# Fitting a minibinder to a Gallaecimonas porin

A tyrosine stands out on one strand of the target, a porin from Gallaecimonas, offering both an aromatic ring and a hydrogen-bonding hydroxyl in a site rich in acidic side chains. The starting binder is a chain of 72 residues. Nothing here has been tested at the bench: all structures and changes in binding are computed predictions.

Target sequence: MKKAFVSLAILAAFSAPSFAADSFQHEVTAGYSDHTKQDNADNWGLGYRYYLESQSNAQHAYDLIPFLNHASWVQGAYLNTDFADSYSLGGRFVTQSDWVLEANYSRIDPDYGSSDDVWSVGLGKYLAQGTLLRVSYENSDFADTFGLALDHLIPVDGSEGLLLKAGIENVDYDQGDDVWVYSLGGDYFFTRAWSVGAETSWDDESEDFGWGLNTSYWFNNQANVKITYSDAEDVKGYEWGIQGTLRF

Starting binder: MIEGLKPVYLVLVKHRASLGSPKIVPAYRDEDGELFVDFLGKKYYLSKISEKKAIAEDKKLQVLQAFLVEED

Folding the sequences together gives this model.
Amino acid sequence: MKKAFVSLAILAAFSAPSFAADSFQHEVTAGYSDHTKQDNADNWGLGYRYYLESQSNAQHAYDLIPFLNHASWVQGAYLNTDFADSYSLGGRFVTQSDWVLEANYSRIDPDYGSSDDVWSVGLGKYLAQGTLLRVSYENSDFADTFGLALDHLIPVDGSEGLLLKAGIENVDYDQGDDVWVYSLGGDYFFTRAWSVGAETSWDDESEDFGWGLNTSYWFNNQANVKITYSDAEDVKGYEWGIQGTLRF
Amino acid sequence: MIEGLKPVYLVLVKHRASLGSPKIVPAYRDEDGELFVDFLGKKYYLSKISEKKAIAEDKKLQVLQAFLVEED
Repeated sequence: MKKAFVSLAILAAFSAPSFAADSFQHEVTAGYSDHTKQDNADNWGLGYRYYLESQSNAQHAYDLIPFLNHASWVQGAYLNTDFADSYSLGGRFVTQSDWVLEANYSRIDPDYGSSDDVWSVGLGKYLAQGTLLRVSYENSDFADTFGLALDHLIPVDGSEGLLLKAGIENVDYDQGDDVWVYSLGGDYFFTRAWSVGAETSWDDESEDFGWGLNTSYWFNNQANVKITYSDAEDVKGYEWGIQGTLRF
Repeated sequence: MIEGLKPVYLVLVKHRASLGSPKIVPAYRDEDGELFVDFLGKKYYLSKISEKKAIAEDKKLQVLQAFLVEED
């Protein structure tokens, strides 16, 4: 059933008619992930994003369009796991002066016990069309997290560019010491339609590295498939995922 | 699930180095009454703090929440 749902989302992406779409304002995403070494770790999800203004398909790698257009949006998502459901609602608002305001709310509804909430807010500034600096704060029942993040598109001849992503987080746990997390990643856009990416992180509590890889492919300006892989030091097995996106 | 054992809690856990999302796994008691989870091929012992909180003895495993399993 769960694998059939992901297969249906992929088939819908391949079956979507090739519209002469100049723009889009909606995104629907469906995905599935699992871990090779952990039973009952699979999940599937659905997401919907609405862009406050229509997004032109005329320029840029398809995955970069909302970022480079400084798009404002709202989104909702649902995630099903073996032991819980999760719901989220969030948005990004970008002012005419390129200030960025973000908020997100999530609820975890376990099969047993009571629900828990997580919320976050963010403030950012586009320093250039392809450069965004953000600070954030997240509150949960177990920790306060403060973040600093940079997204920076580097032009590379013969491609659609290299998106550099870097971050620092301080996780201030209710119980225990603060943890500092450092992350670095990049997505290389071979064409408007195709990218591969890698990311890594390190934290001062575990002192282990984590890493991930992804590839993303747009069959046209409306339909996408993305495949992900993640792993870490001192962890058995790896996590993989697949998702499909439709824009319209 | 470990065959032949009944879970006492479901716990939301994450290995600190992992880039993936936290996972909910069952927690069990061993022969000595000690609480543990089997996560990613390793056994982690837990200390209960309250109805909704537990701490792993190995600090590489973060326990984010604990949920009591109802008998019915």

The tyrosine is target Y173. Substitutions are always in the binder, and each mutant is built from and compared with the baseline, the best design so far.

## The acidic patch at target D116 and D141

The first mutant combines S to D at position 18, K to R at position 52 and E to Q at position 70. Binder K52 hydrogen-bonds to target S114, while S18 and E70 only graze target A232 and Y112, respectively. Predicted affinity is about the same, and the baseline stays. R52 reaches the backbone of target S115 and forms salt bridges with D116 and D141; D18 remains peripheral and Q70 has no lasting contact. The new bridges may only repay the cost of stripping water from their charges.

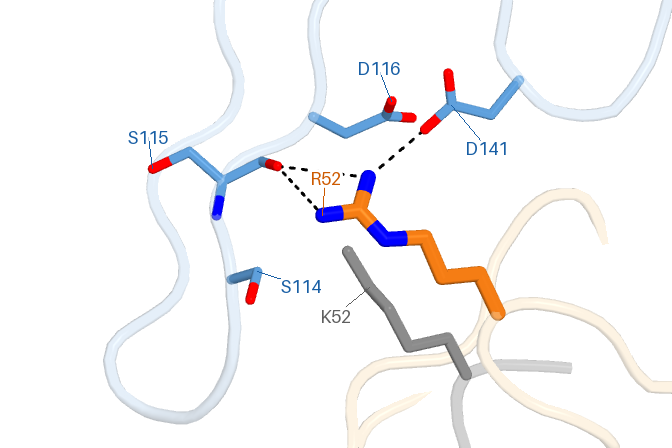
K to R at position 52, with the old side chain gray, the new one orange and target S114, S115, D116 and D141 blue. Each close-up shows one of several predicted models, with close polar atoms joined by dashes; a bond that most other predictions lack is treated as absent in the text.

Q to R at position 65 replaces a glutamine that lies against target D116 and hydrogen-bonds to it. Predicted binding hardly moves, so Q65 stays. The arginine pairs with target D116 and D141, again suggesting that extra salt bridges here offer little net benefit.

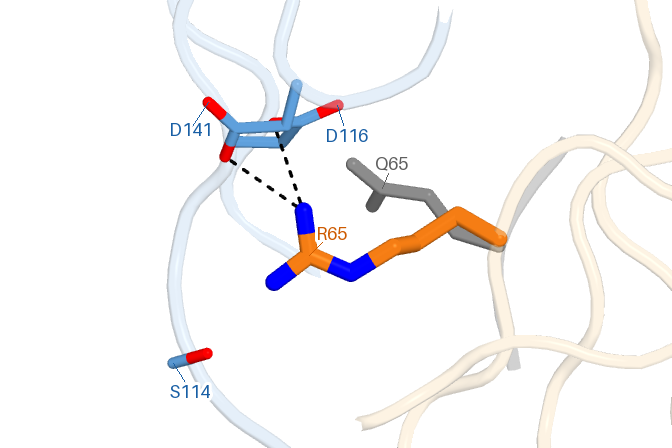
Q to R at position 65, beside target S114, D116 and D141.

## Across the strands from target F142 to E239

The next mutant carries L to M at position 10, G to R at position 20 and L to K at position 64. Binder L10 rests against target F83 and Y112, G20 skims target S230 and E239, and L64 meets target F142. Predicted affinity is lower, and the set is dropped. The binder cannot be placed reliably, so contacts offer no explanation, though arginine may be too bulky for the glycine's place.

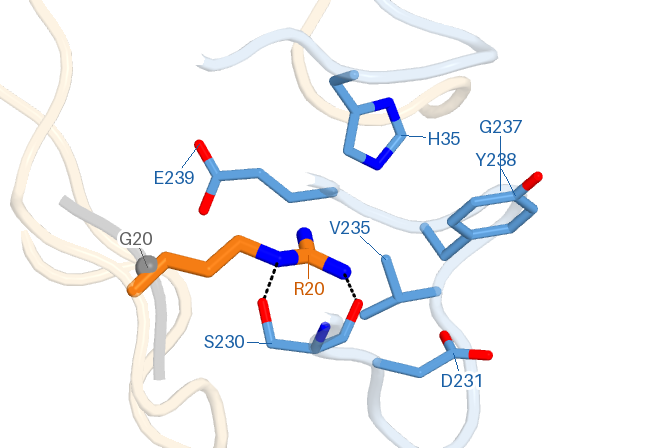
G to R at position 20, with nearby target residues including S230, V235 and E239.

K to L at position 59 alters a loop residue that leans on target E205. The mutant is predicted to bind about as tightly as the baseline and is not kept. Leucine makes the same contact, so the positive charge appears dispensable.

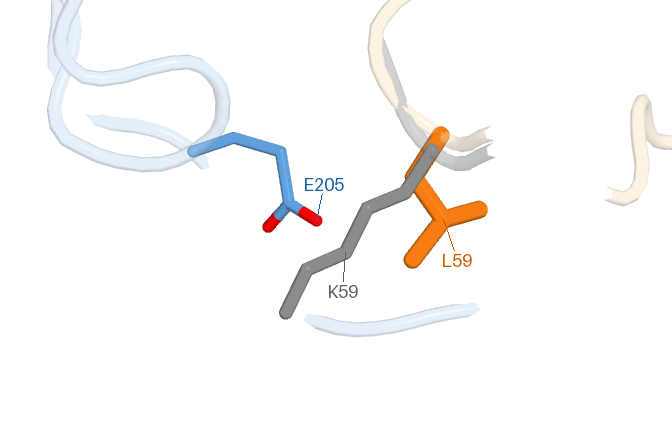
K to L at position 59, next to target E205.

G to A at position 20 adds a methyl group to the loop passing target S230 and E239. Predicted affinity is essentially unchanged, and the baseline stands. A20 settles against target E239, and binder S21 gains a hydrogen bond to the same residue. A small side chain seems to fit without adding much.

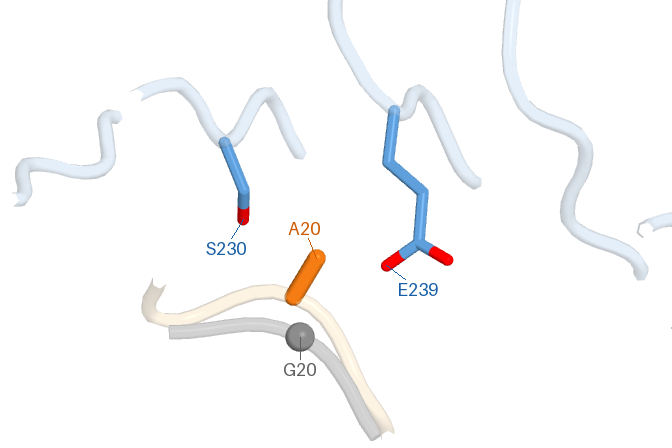
G to A at position 20, near target S230 and E239.

## Target Y173 and its surroundings

R to K at position 16, Q to K at position 62 and Q to E at position 65 come together. Binder R16 hydrogen-bonds to target Y173 and touches E205, Q62 lies against that tyrosine, and Q65 bonds to target D116. The combination is predicted to weaken binding and is discarded. No dependable pose emerges. Lysine may lack the reach of R16, or E65 may be repelled by the acidic patch, but neither idea is tested alone.

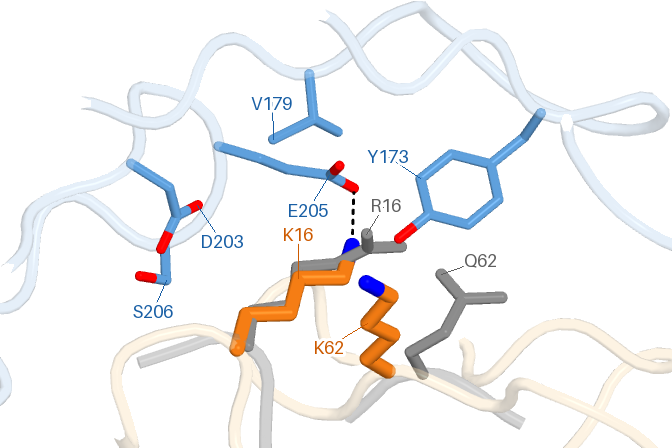
R to K at position 16 and Q to K at position 62, with target Y173, V179, D203, E205 and S206.

Another mutant joins A to G at position 17, K to R at position 23, F to L at position 39 and L to F at position 68. Binder A17 touches target D208, K23 forms a salt bridge with target E239, F39 meets target Q38, and L68 brushes target Y112. Predicted affinity is far lower, so none is retained. The modelled placement is too uncertain to show why; a more flexible loop at position 17 is one possibility.

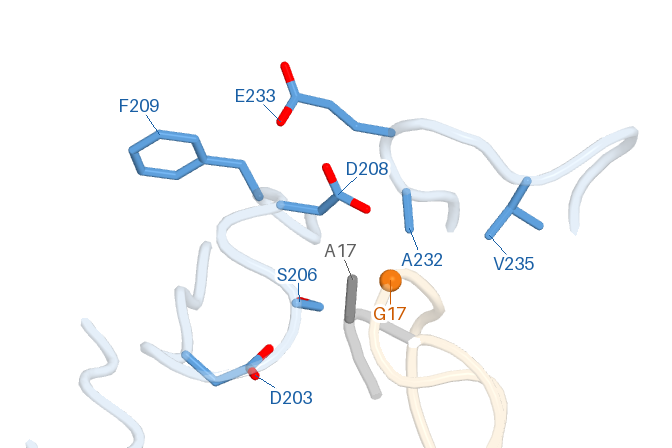
A to G at position 17, laid onto the baseline's pose, with target residues including S206, D208 and F209.

Next come S to Y at position 21, G to E at position 41 and Q to E at position 62. Binder S21 and G41 have only glancing contact with target E239 and K236, respectively, while Q62 sits against target Y173. This mutant is predicted to bind more tightly and becomes the baseline. E62 adds a hydrogen bond to the tyrosine, E41 forms a salt bridge with target K37, and the Y21 backbone bonds to target E239. A carboxylate is a good acceptor for a tyrosine hydroxyl, but this mutant cannot separate the contributions.

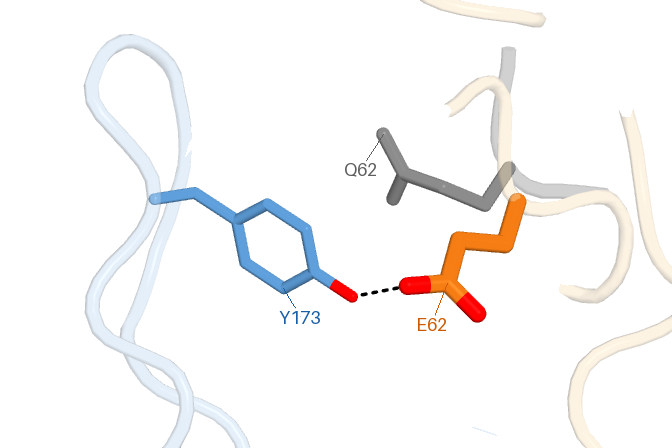
Q to E at position 62, beside target Y173.

L to Q at position 64 changes a strand residue lying against target F142. Predicted affinity is higher, and the substitution is carried forward. Q64 keeps that contact and binder E62 now reaches the ring too, although some contacts elsewhere disappear. An amide may suit the acidic surroundings of F142 better than leucine does, but the contacts do not settle the reason.

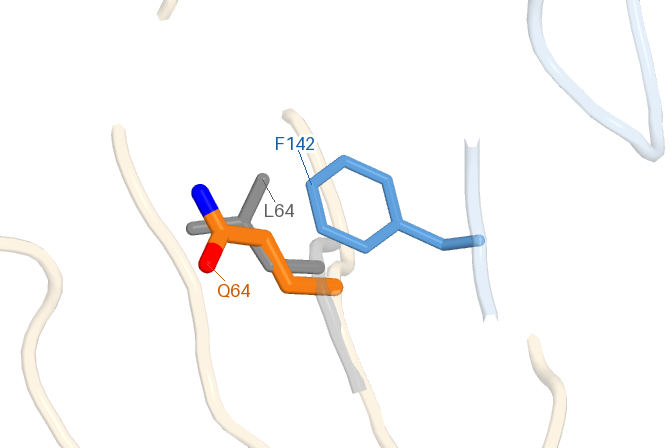
L to Q at position 64, beside target F142.

## The target loops at Q38, F83 and Y112

The following mutant has G to A at position 20, F to L at position 39, L to Y at position 40 and Q to S at position 65. Binder G20 skims target S230 and E239, and F39 touches target Q38. L40 meets target H35 and bonds through its backbone to Q38, while Q65 now hydrogen-bonds to target D116 and D141. Together the substitutions are predicted to strengthen binding, and all enter the baseline.

Y40 spans target H35, Q38 and V235 while keeping the backbone bond, and L39 still touches Q38. A20 meets target E239. S65 holds target D116, which gains a salt bridge from binder K52. The broad tyrosine ring is a plausible source of the gain, though it is not isolated.

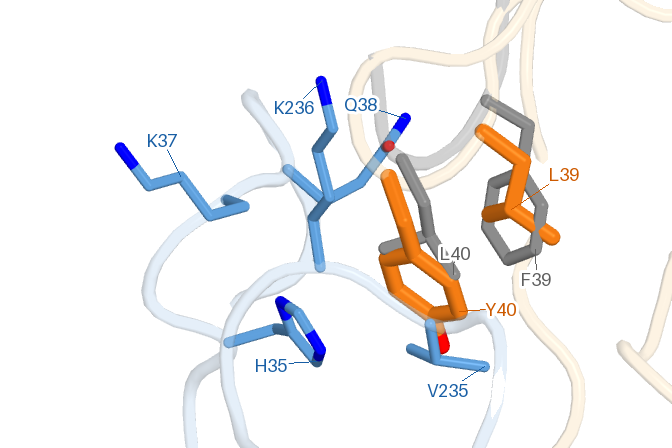
L to Y at position 40 and F to L at position 39, with target H35, K37, Q38, V235 and K236.

L to A at position 10 shortens the strand residue resting against target F83 and Y112. The mutant is predicted to bind more weakly, so leucine stays. Alanine makes no stable contact with either ring, which points to lost hydrophobic packing as the cause.

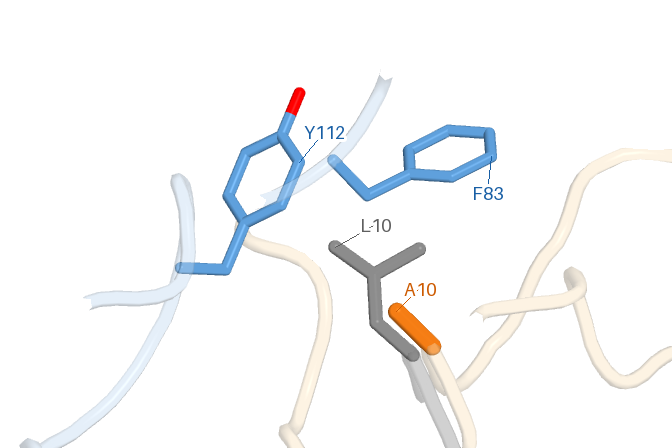
L to A at position 10, with target F83 and Y112.

## From target W211 past Y173 to K37

L to R at position 10 is combined with L to Y at position 19, E to Y at position 41 and K to P at position 59. Binder L10 contacts target F83 and Y112, L19 lies over target E199, G210 and W211, E41 pairs with target K37, and K59 touches target E205. Predicted affinity is much lower, and the baseline holds.

R10 loses target Y112, and Y41 touches target K37 without a salt bridge. P59 keeps the old contact, while Y19 adds hydrogen bonds to the backbone of target T200 and S201. The losses, perhaps with loop strain from proline, seem to outweigh those additions.

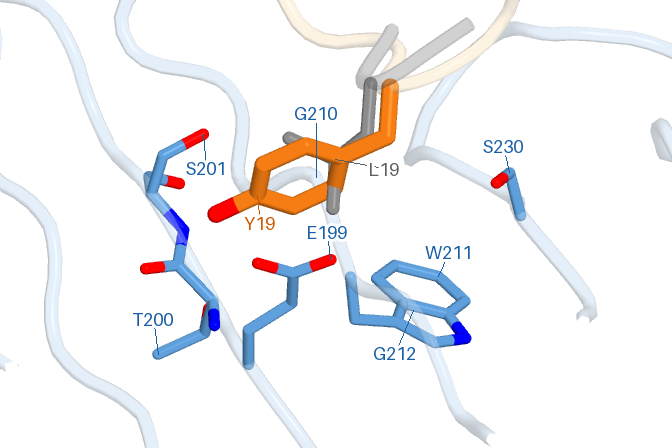
L to Y at position 19, with target residues including E199, T200, S201, G210 and W211.

E to Q at position 62 restores the starting residue where glutamate touches target F142 and hydrogen-bonds to Y173. The reversal is predicted to weaken binding and is not adopted. Q62 still bonds to the tyrosine but no longer reaches F142. This isolates a benefit of glutamate, probably from a stronger, charged hydrogen bond and contact with both rings.

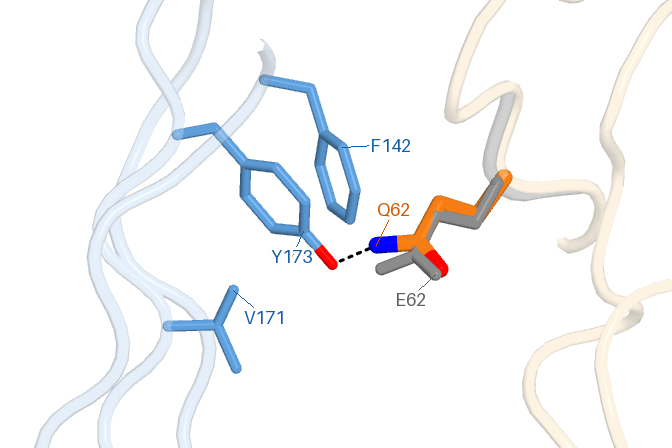
E to Q at position 62, with target F142, V171 and Y173.

A to E at position 17 arrives with K to R at position 42 and E to A at position 62. Binder A17 sits against target D208, K42 grazes target D234, and E62 engages target F142 and Y173. Predicted affinity is lower, leaving the baseline in place. E17 gains hydrogen bonds to the target backbone but brings its charge close to target E207, D208 and D234. A62 scarcely reaches the tyrosine, and R42 finds no regular partner. Repulsion and the loss of E62 may both contribute.

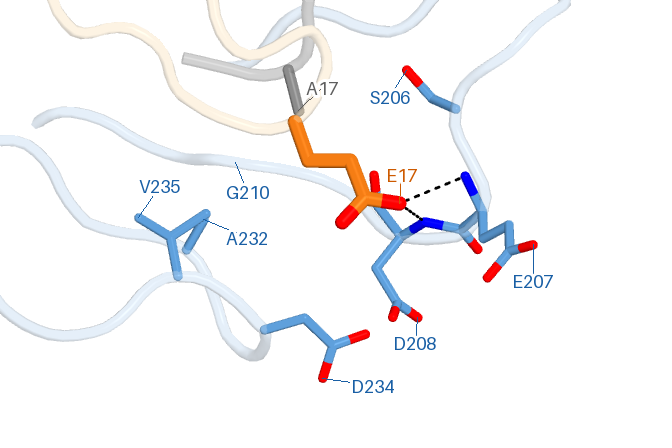
A to E at position 17, with target residues including E207, D208, G210 and D234.

A further mutant combines L to N at position 10, E to Y at position 41, K to L at position 52 and E to Q at position 62. Binder L10 and E62 contact their aromatic partners, E41 pairs with target K37, and K52 bonds to target S114, S115 and D116. It is predicted to bind far more weakly and is set aside. Without a trustworthy pose the cause is uncertain, though removing several anchors at once is a reasonable guess.

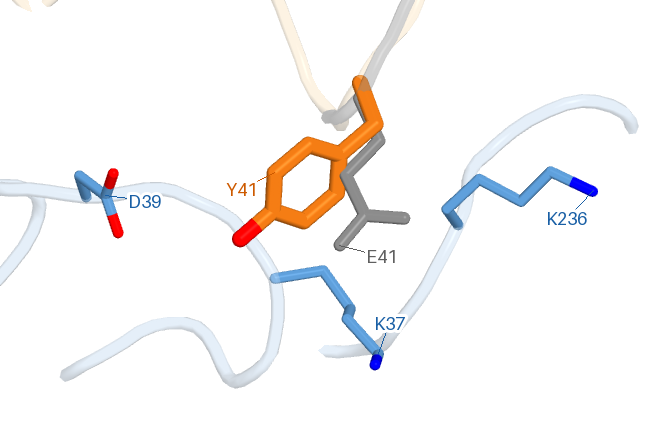
E to Y at position 41, with target K37, D39 and K236.

## The whole interface

The best design overall: MIEGLKPVYLVLVKHRASLAYPKIVPAYRDEDGELFVDLYEKKYYLSKISEKKAIAEDKKLEVQSAFLVEED

It differs from the start by carrying A20, Y21, L39, Y40, E41, E62, Q64 and S65. Its predicted affinity is far higher, and its interface is modelled with confidence.

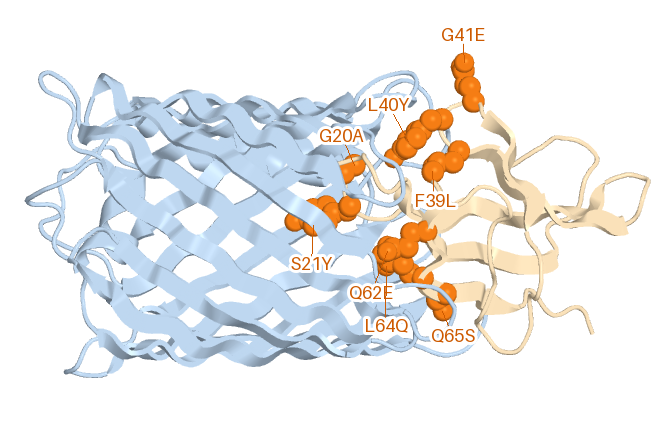
The final complex, with the target pale blue, the binder pale orange and side chains that differ from the start as orange spheres.

On the evidence of single substitutions, the predictions favor a hydrophobic leucine at binder position 10 against target F83 and Y112, glutamate at 62 against target Y173 and F142, and glutamine at 64 beside F142. With support only from combinations, they favor tyrosine at 40 across target H35, Q38 and V235, an acid at 41 facing target K37, and a small hydrogen-bond donor at 65 for target D116. Binder R16, K23, K52 and K60 supply positive charge to this acidic site, and L19 lies against target W211, although their individual worth is untested.

The predictions argue against trimming position 10 or neutralizing position 62. More tentatively, they disfavor polar residues at 10, bulk at 20 and an acid at 17 among the target's carboxylates. Extra salt bridges to target D116 and D141 are not enough to raise predicted affinity.